Researcher: The target is a helix-turn-helix protein from Hyphomicrobiales, possibly just one domain of it: MTTAAQLAQWRDKAGVTPVQMAAAMGISPAIYADLEAGTLPIEPIHGVAAKWALLRIAVETHDGEIAAMDTELLQLVLAASRLIGRLGDTCG

The starting design is an antibody Fv, numbered sequentially along each chain: VH: EVQLVESGGGLVQPGGSLRLSCAASGFDVSSSKIHWVRQAPGKGLEWVASISKSLNMISYADSVKGRFTISADTSKNTAYLQMNSLRAEDTAVYYCARSDIGNGEIGLFADYWGQGTLVTVSS VL: DIQMTQSPSSLSASVGDRVTITCRASQSIKKKLAWYQQKPGKAPKLLIYSASSLQSGVPSRFSGSRSGTDFTLTISSLQPEDFATYYCQQLKSPPYTFGQGTKVEIK

A model of the two together, with the target as the first chain:
Amino acid sequence: MTTAAQLAQWRDKAGVTPVQMAAAMGISPAIYADLEAGTLPIEPIHGVAAKWALLRIAVETHDGEIAAMDTELLQLVLAASRLIGRLGDTCG
Amino acid sequence: EVQLVESGGGLVQPGGSLRLSCAASGFDVSSSKIHWVRQAPGKGLEWVASISKSLNMISYADSVKGRFTISADTSKNTAYLQMNSLRAEDTAVYYCARSDIGNGEIGLFADYWGQGTLVTVSS
Amino acid sequence: DIQMTQSPSSLSASVGDRVTITCRASQSIKKKLAWYQQKPGKAPKLLIYSASSLQSGVPSRFSGSRSGTDFTLTISSLQPEDFATYYCQQLKSPPYTFGQGTKVEIK
Repeated sequence: MTTAAQLAQWRDKAGVTPVQMAAAMGISPAIYADLEAGTLPIEPIHGVAAKWALLRIAVETHDGEIAAMDTELLQLVLAASRLIGRLGDTCG
Repeated sequence: EVQLVESGGGLVQPGGSLRLSCAASGFDVSSSKIHWVRQAPGKGLEWVASISKSLNMISYADSVKGRFTISADTSKNTAYLQMNSLRAEDTAVYYCARSDIGNGEIGLFADYWGQGTLVTVSS
Repeated sequence: DIQMTQSPSSLSASVGDRVTITCRASQSIKKKLAWYQQKPGKAPKLLIYSASSLQSGVPSRFSGSRSGTDFTLTISSLQPEDFATYYCQQLKSPPYTFGQGTKVEIK
């Protein structure tokens, strides 16, 4: 379960502002600020959005370690990448 | 084929405004990072601003912050540089360039450039 | 802000010479450095990305290397078409600063 402390840590290590993180998550800056401050409860959808945001930022900044900060995200990305790679394999 | 075509340059007095356009073809602005880079006559290259529409990430050089605004219109596949409160030192050829964010290691770097558009700011 | 110190400002060399241009970053930028070639009246052209990777269509006489924060562009055998100004740029973090450029003149 994603926590307010985890959101803050991810954003800090990703090197983005709260406004940028909110944009990457697809939510308003006001909602993001409340989630990070702990004044709005974090629901499962917010955790999913945060992981999506980490992936977007990793690609944008060319820093793969940002996507690797969460084990579930990393494993899903690696598995999906292998499956997507097979779409281009017409000899297999 | 990937192309970037700048337009909107011209002669303007100090304190004036211009809007530059960077029309993109052969790729989507929405999946790219667009840069504006300028070059004063006889001088080197100076980065001005960058936009990644997909992350709403925008950055500016200190010399233009507060005066210039970079934007993109994905429906027209075009990026813009709105230049206000122009000064003589803003006189330069303005290039736009793109980085193909998702294209491996090269995707961080500006691999395609337009021809440039001249902005002259003189009294 | 990351400063890029490029040297020399200009050089003259003969066809066939080995030419070396350097950039030093004021702090670590890892491999997030590009080299560009610019001919008079033309836009810059990407030569090297990620410090040492050759852009498609660029002749193999061009190469790039890194030692810590020192970056080098080498032209192993200068050709007449290599008359141009060369720039490095760091892409680690904004502002994405350029070196001041090196003008290469053919003797």

How does it sit?

Modeller: All the structures and binding outcomes here are computational estimates, and none has been measured. VH gathers around the target's helical Glu60, with a salt bridge from Lys33 in CDR-H1 and a hydrogen bond from Ser52 in CDR-H2. VH Leu55, Met57 and Ile101 pack against that glutamate and nearby helical residues, while CDR-H3 reaches target His62 in a loop. From CDR-L1, VL Lys30 and Lys32 pair with target Glu65 and Asp63.

Researcher: What happens with VH L55N/G104P plus VL P94I?

Modeller: Predicted affinity increases, and this mutant becomes the working design. VH Leu55 lies against target Ala24, Arg56, Ile57 and Glu60. Asparagine keeps only the Arg56 packing but hydrogen bonds to Glu60, which plausibly suits such a charged spot. In CDR-H3, Pro104 gives up glycine's backbone bond to target His62, and Leu108 gains contact with target Thr61. Ile94 in CDR-L3 just grazes target Gln20. No single swap can take the credit.

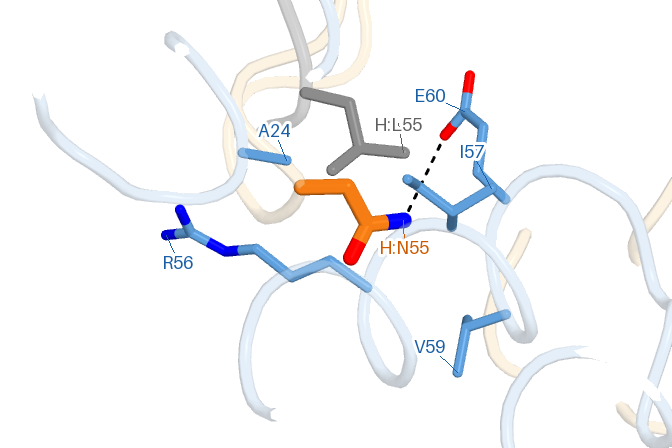
VH L55N near target Ala24, Arg56, Ile57 and Glu60, with the old side chain gray, the new one orange and the target's residues blue. Only one of the repeated predictions is pictured each time, with dashes for its possible hydrogen bonds; the text follows the consensus of the predictions, so the two can differ.

Researcher: And VH S52Y/N55E/G107Q?

Modeller: The modelled interaction gets much weaker. No reliable pose emerges, so I can only reason from the old contacts. VH Ser52 and Asn55 both hydrogen bond to target Glu60; tyrosine may crowd it and glutamate may repel it. Gly107 in CDR-H3 only brushes target His62.

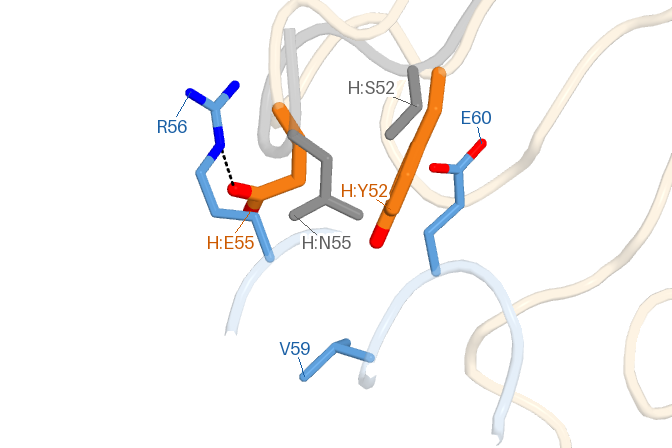
VH S52Y/N55E with target Arg56, Val59 and Glu60.

Researcher: How does VH N55L/M57L compare?

Modeller: It ranks far worse, without a dependable pose. Leucine cannot supply Asn55's hydrogen bond to target Glu60, and the other swap reshapes a side chain resting on target Gln20 and Glu60. Yet the starting design docks with Leu55, so the lost bond alone hardly explains this.

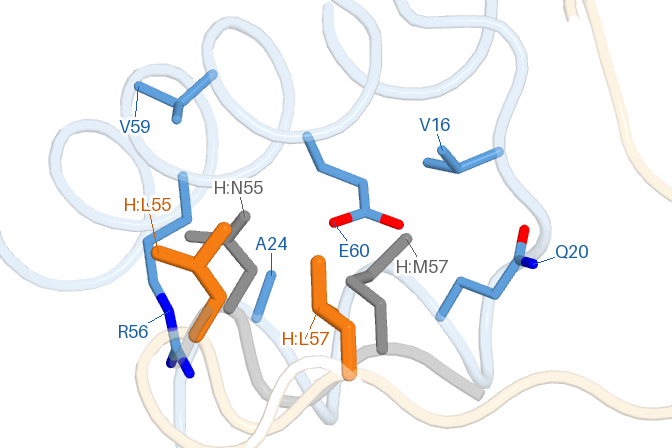
VH N55L/M57L beside target Gln20, Ala24, Arg56 and Glu60.

Researcher: What about VH N55R/L108Y?

Modeller: Predicted affinity drops sharply, and the placement is uncertain. Arginine could in principle pair with target Glu60, but it is much longer than asparagine and would sit beside target Arg56, a like charge. Tyrosine may also be too bulky where VH Leu108 meets target Thr61 and His62.

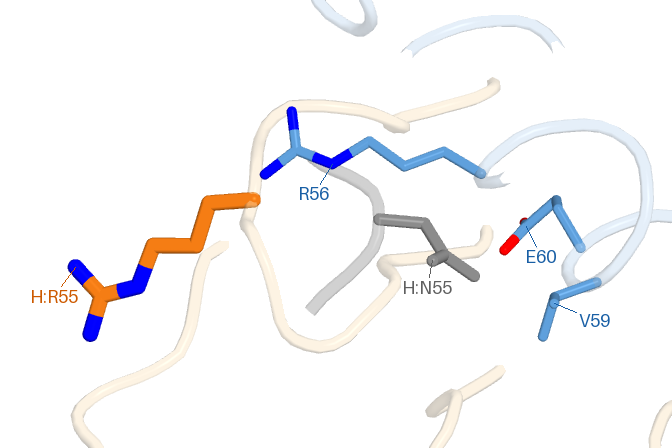
VH N55R laid onto the earlier design's pose, with target Arg56, Val59 and Glu60.

Researcher: Within CDR-H3, what does VH N103L/P104L do?

Modeller: That mutant ranks far below the working design and has no trustworthy pose. VH Asn103 makes a backbone hydrogen bond to target His62, which Pro104 lightly touches. Leucine retains the backbone groups, so a change in loop shape is a possible cause.

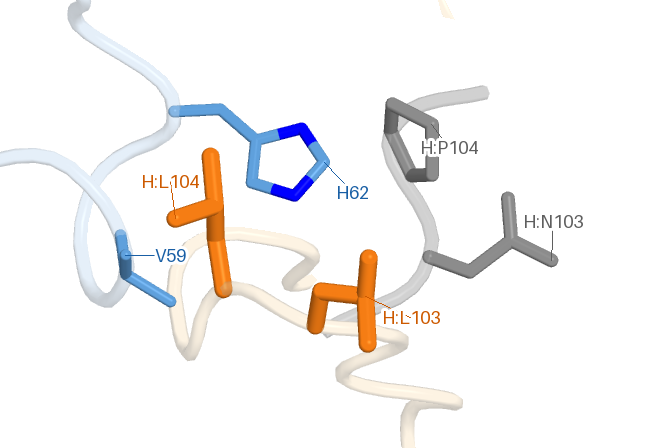
VH N103L/P104L laid onto the earlier design's pose, near target Val59 and His62.

Researcher: Take VH N55L/I101L/P104E.

Modeller: The modelled interaction is far weaker, with no settled arrangement. Position 55 loses its polar link to target Glu60. Ile101 in CDR-H3 packs against target Val59 and Glu60 and bonds through the backbone to His62, and leucine's different branching could disturb that. Glu104 also brings negative charge toward an acidic surface.

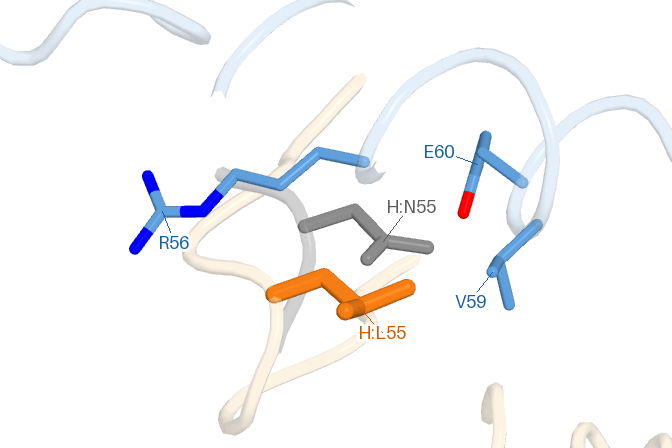
VH N55L with target Arg56, Val59 and Glu60.

Researcher: In CDR-H2, how does VH S52R/N56Y fare?

Modeller: Far worse in the ranking, and the complex cannot be placed with confidence. Arginine complements target Glu60 in charge, but may not fit where little Ser52 bonds to it, with VH Lys33 already there. Tyrosine replaces Asn56, which rests on target Ala23 and hydrogen bonds to its backbone.

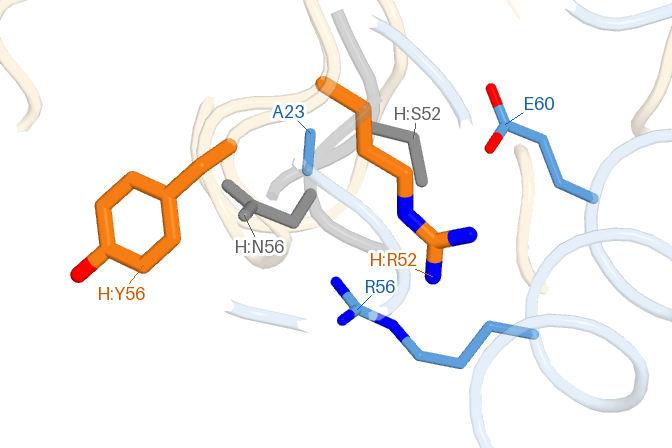
VH S52R/N56Y alongside target Ala23, Arg56 and Glu60.

Researcher: And VH S52T/G107D/L108D?

Modeller: Predicted affinity falls steeply, with no reliable pose to inspect. Threonine keeps the hydroxyl that serine offers target Glu60 but adds a methyl group. The aspartates seem likelier culprits, since they put negative charge near that glutamate and remove the leucine covering target Thr61 and His62.

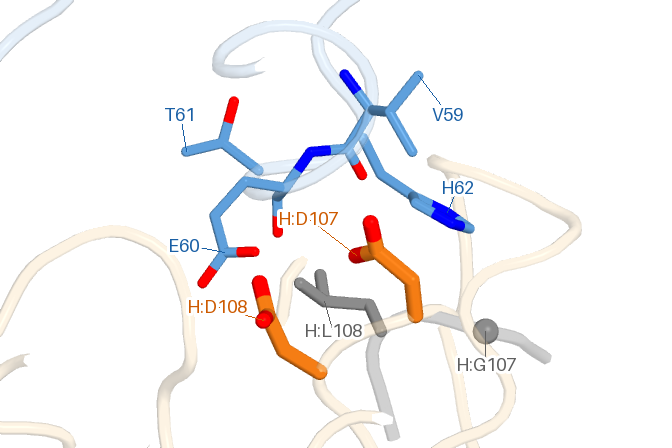
VH G107D/L108D laid onto the earlier design's pose, with target Glu60, Thr61 and His62.

Researcher: What comes of VH N56A/I58L?

Modeller: It ranks about the same, so the working design stays. Alanine still packs against target Ala23 without asparagine's hydrogen bond, suggesting that bond is dispensable. Leu58 in CDR-H2 grazes target Gln20 as isoleucine does. VH Asn55 gains packing on target Glu60, while the VL Lys30 and Lys32 salt bridges and VH Leu108's contact with target Thr61 disappear.

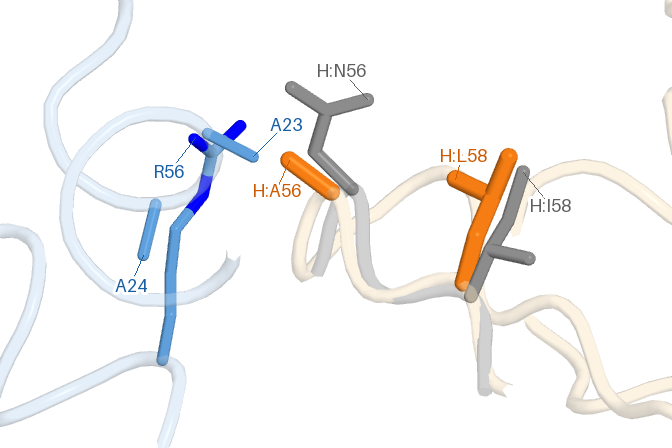
VH N56A/I58L near target Ala23, Ala24 and Arg56.

Researcher: How about VH N55Y/N103T/G107T?

Modeller: The modelled interaction weakens greatly, and the pose is unresolved. An aromatic ring may not fit where VH Asn55 meets target Arg56 and Glu60. The two branched threonines could also reshape CDR-H3 beside target His62.

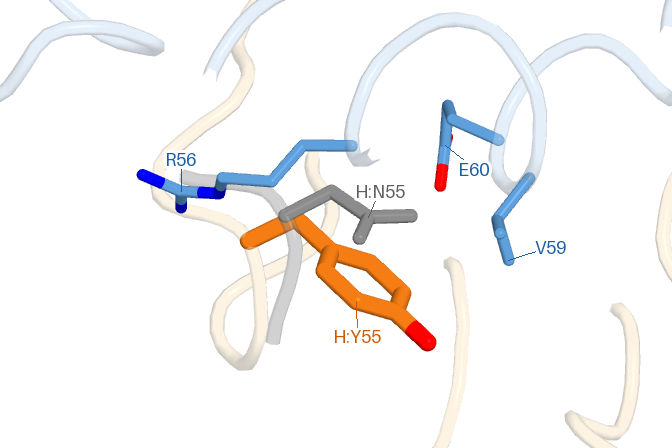
VH N55Y beside target Arg56, Val59 and Glu60.

Researcher: What does VH G102L/E105P give?

Modeller: A stronger modelled interaction, and both swaps enter the working design. Neither original CDR-H3 residue has a steady contact. Now Leu102 brushes target Val59 and Pro105 brushes His62. VH Pro104 settles against that histidine and Asn55 against target Glu60, although Ile101 loses its packing on Val59. Stiffening the loop and removing a negative charge near an acidic patch may both help.

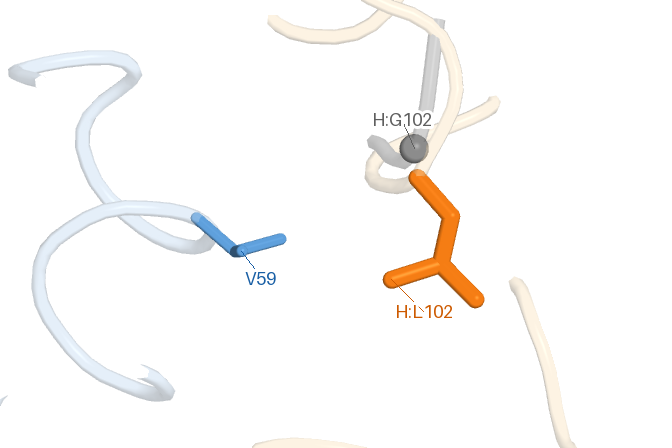
VH G102L next to target Val59.

Researcher: And VH I58L/P105A/L108R?

Modeller: Predicted affinity decreases heavily, leaving no credible pose. I58L has already appeared in a mutant that ranks level, so I suspect the others more. Alanine may loosen CDR-H3, and arginine puts a long, charged side chain where leucine packs against target Thr61 and His62.

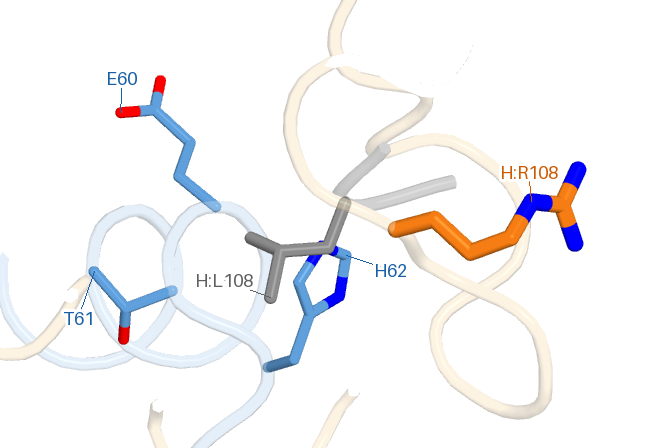
VH L108R with target Glu60, Thr61 and His62.

Researcher: Where does VH S30Y/S54F/N56A land?

Modeller: It ranks better and becomes the working design. Position 30 in CDR-H1 has no steady target contact before or after. In CDR-H2, Phe54 keeps serine's backbone bond to target Arg56, and Ala56 stays on target Ala23 without the hydrogen bond. New backbone hydrogen bonds join VH Ile58 to target Gln20 and VL Lys32 to target His62. The aromatic rings' own contacts don't explain the gain, which may reflect a small shift in seating.

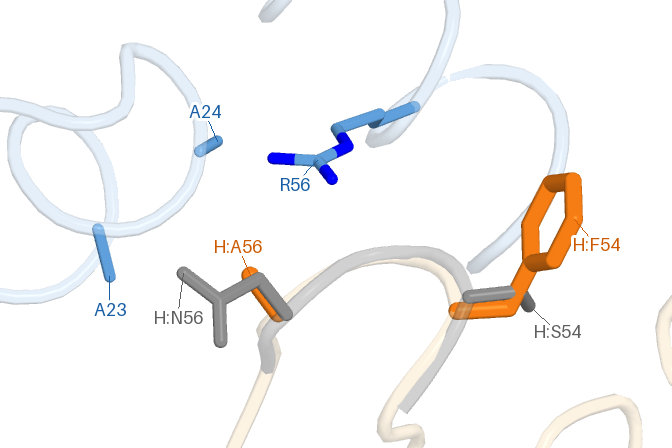
VH S54F/N56A near target Ala23, Ala24 and Arg56.

Researcher: What about VH M57L with VL P95T?

Modeller: Predicted affinity rises, and both swaps are carried forward. VH Leu57 keeps methionine's packing on target Gln20 and Glu60 and adds Ile57, a natural hydrophobic partner. VH Asn55 gains a hydrogen bond to the backbone of target Arg56, while Ala56 leaves target Ala23. Position 95 in CDR-L3 makes no steady contact either way, though an indirect effect is possible. M57L also belongs to the much poorer N55L/M57L mutant, so its surroundings seem to matter.

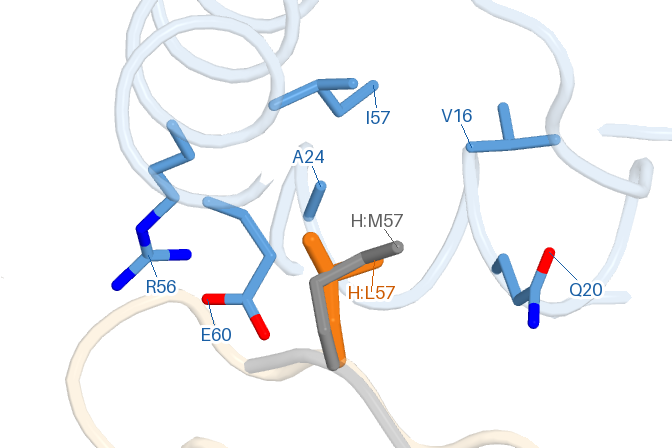
VH M57L among target Gln20, Ala24, Ile57 and Glu60.

Researcher: How does VH N55E/L57I plus VL K32T do?

Modeller: It ranks much worse, with no convincing pose. Glutamate would face target Glu60 with a like charge and cannot donate asparagine's hydrogen bonds. Isoleucine branches closer to the backbone than leucine, perhaps spoiling the fit against target Ile57. Threonine is probably too short to reach the backbone of target Thr61 and His62 as VL Lys32 does.

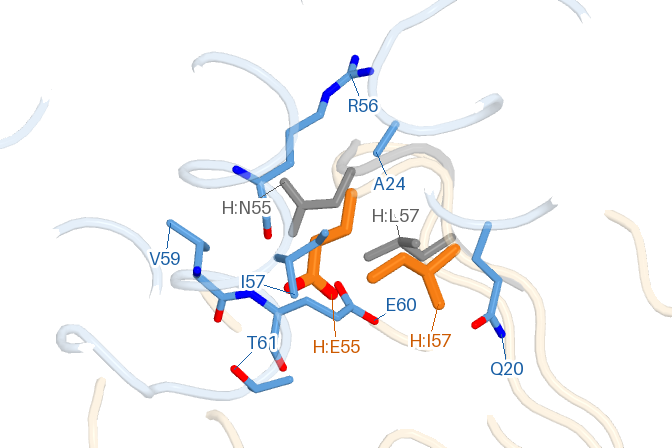
VH N55E/L57I laid onto the earlier design's pose, with target Gln20, Arg56, Ile57 and Glu60.

Researcher: And VH N55Q/I58L with VL K30N?

Modeller: The modelled interaction gets far weaker. VH Gln55 still packs against target Arg56 but loses both the bond to its backbone and the contacts with Glu60, so one extra methylene seems to misplace the amide. VL Asn30 forfeits the salt bridge to target Glu65. VH Leu58 preserves the backbone bond to target Gln20, and Ile101's new packing on target His62 evidently doesn't compensate.

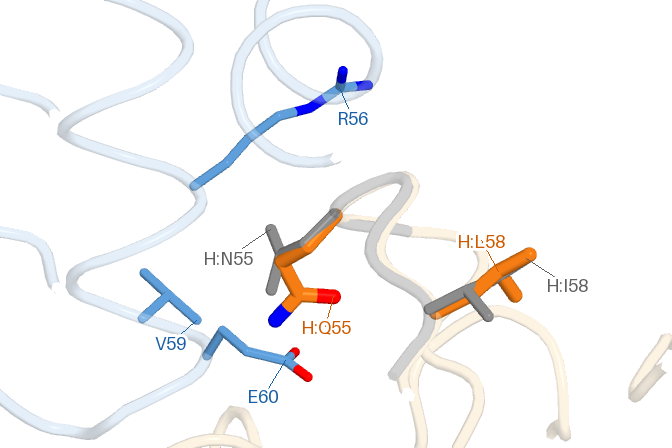
VH N55Q/I58L, with target Arg56, Val59 and Glu60 drawn.

Researcher: What happens with VH L57Q/P104I?

Modeller: Predicted affinity decreases. VH Gln57 hydrogen bonds to the backbone of target Gln20 and stays on Glu60, but loses the packing on Gln20 and Ile57. Ile104 rests on target His62 as proline does. VH Ala56 regains target Ala23, and Pro105 adds a backbone bond to His62. The extra bonds may not repay the lost hydrophobic fit or loop rigidity.

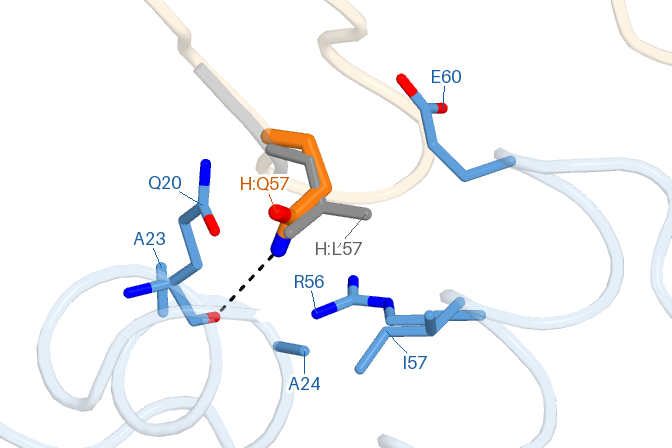
VH L57Q among target Gln20, Ala23, Ile57 and Glu60.

Researcher: Which design is best overall?

Modeller: The working design carrying VH S30Y/S54F/L55N/N56A/M57L/G102L/G104P/E105P and VL P94I/P95T. It ranks far better than the start, and its predicted interface is confident. Its sequence is: VH: EVQLVESGGGLVQPGGSLRLSCAASGFDVYSSKIHWVRQAPGKGLEWVASISKFNALISYADSVKGRFTISADTSKNTAYLQMNSLRAEDTAVYYCARSDILNPPIGLFADYWGQGTLVTVSS VL: DIQMTQSPSSLSASVGDRVTITCRASQSIKKKLAWYQQKPGKAPKLLIYSASSLQSGVPSRFSGSRSGTDFTLTISSLQPEDFATYYCQQLKSITYTFGQGTKVEIK

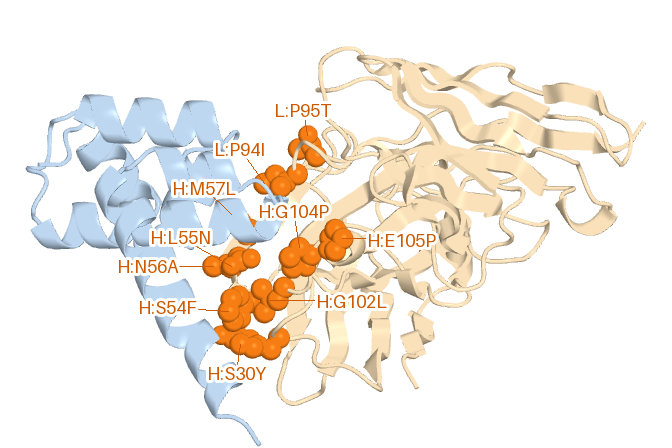
The whole final complex, with the target pale blue, the binder pale orange and side chains that differ from the start as orange spheres.

Researcher: So what does this target want from a binder?

Modeller: The predictions favor surrounding target Glu60 with a positive charge at VH Lys33 and compact hydrogen-bond donors at Ser52 and Asn55, the latter also reaching the backbone of target Arg56. They favor leucine at VH 57 against target Gln20 and Ile57, flanked by backbone bonds from VH Phe54 and Ile58. Over target Glu60, Thr61 and His62, they favor a proline-stiffened CDR-H3 with nonpolar Ile101, Pro104 and Leu108. VL supplies lysines: Lys30 for target Glu65, Lys32 for the Thr61 and His62 backbone, and Lys92 for Asp63.

The predictions disfavor bulky or acidic side chains around target Glu60, a longer amide at VH 55, a polar residue at VH 57, charge at VH 108 and shortening the CDR-L1 lysines. Because every mutant combines swaps, each of these preferences remains an inference.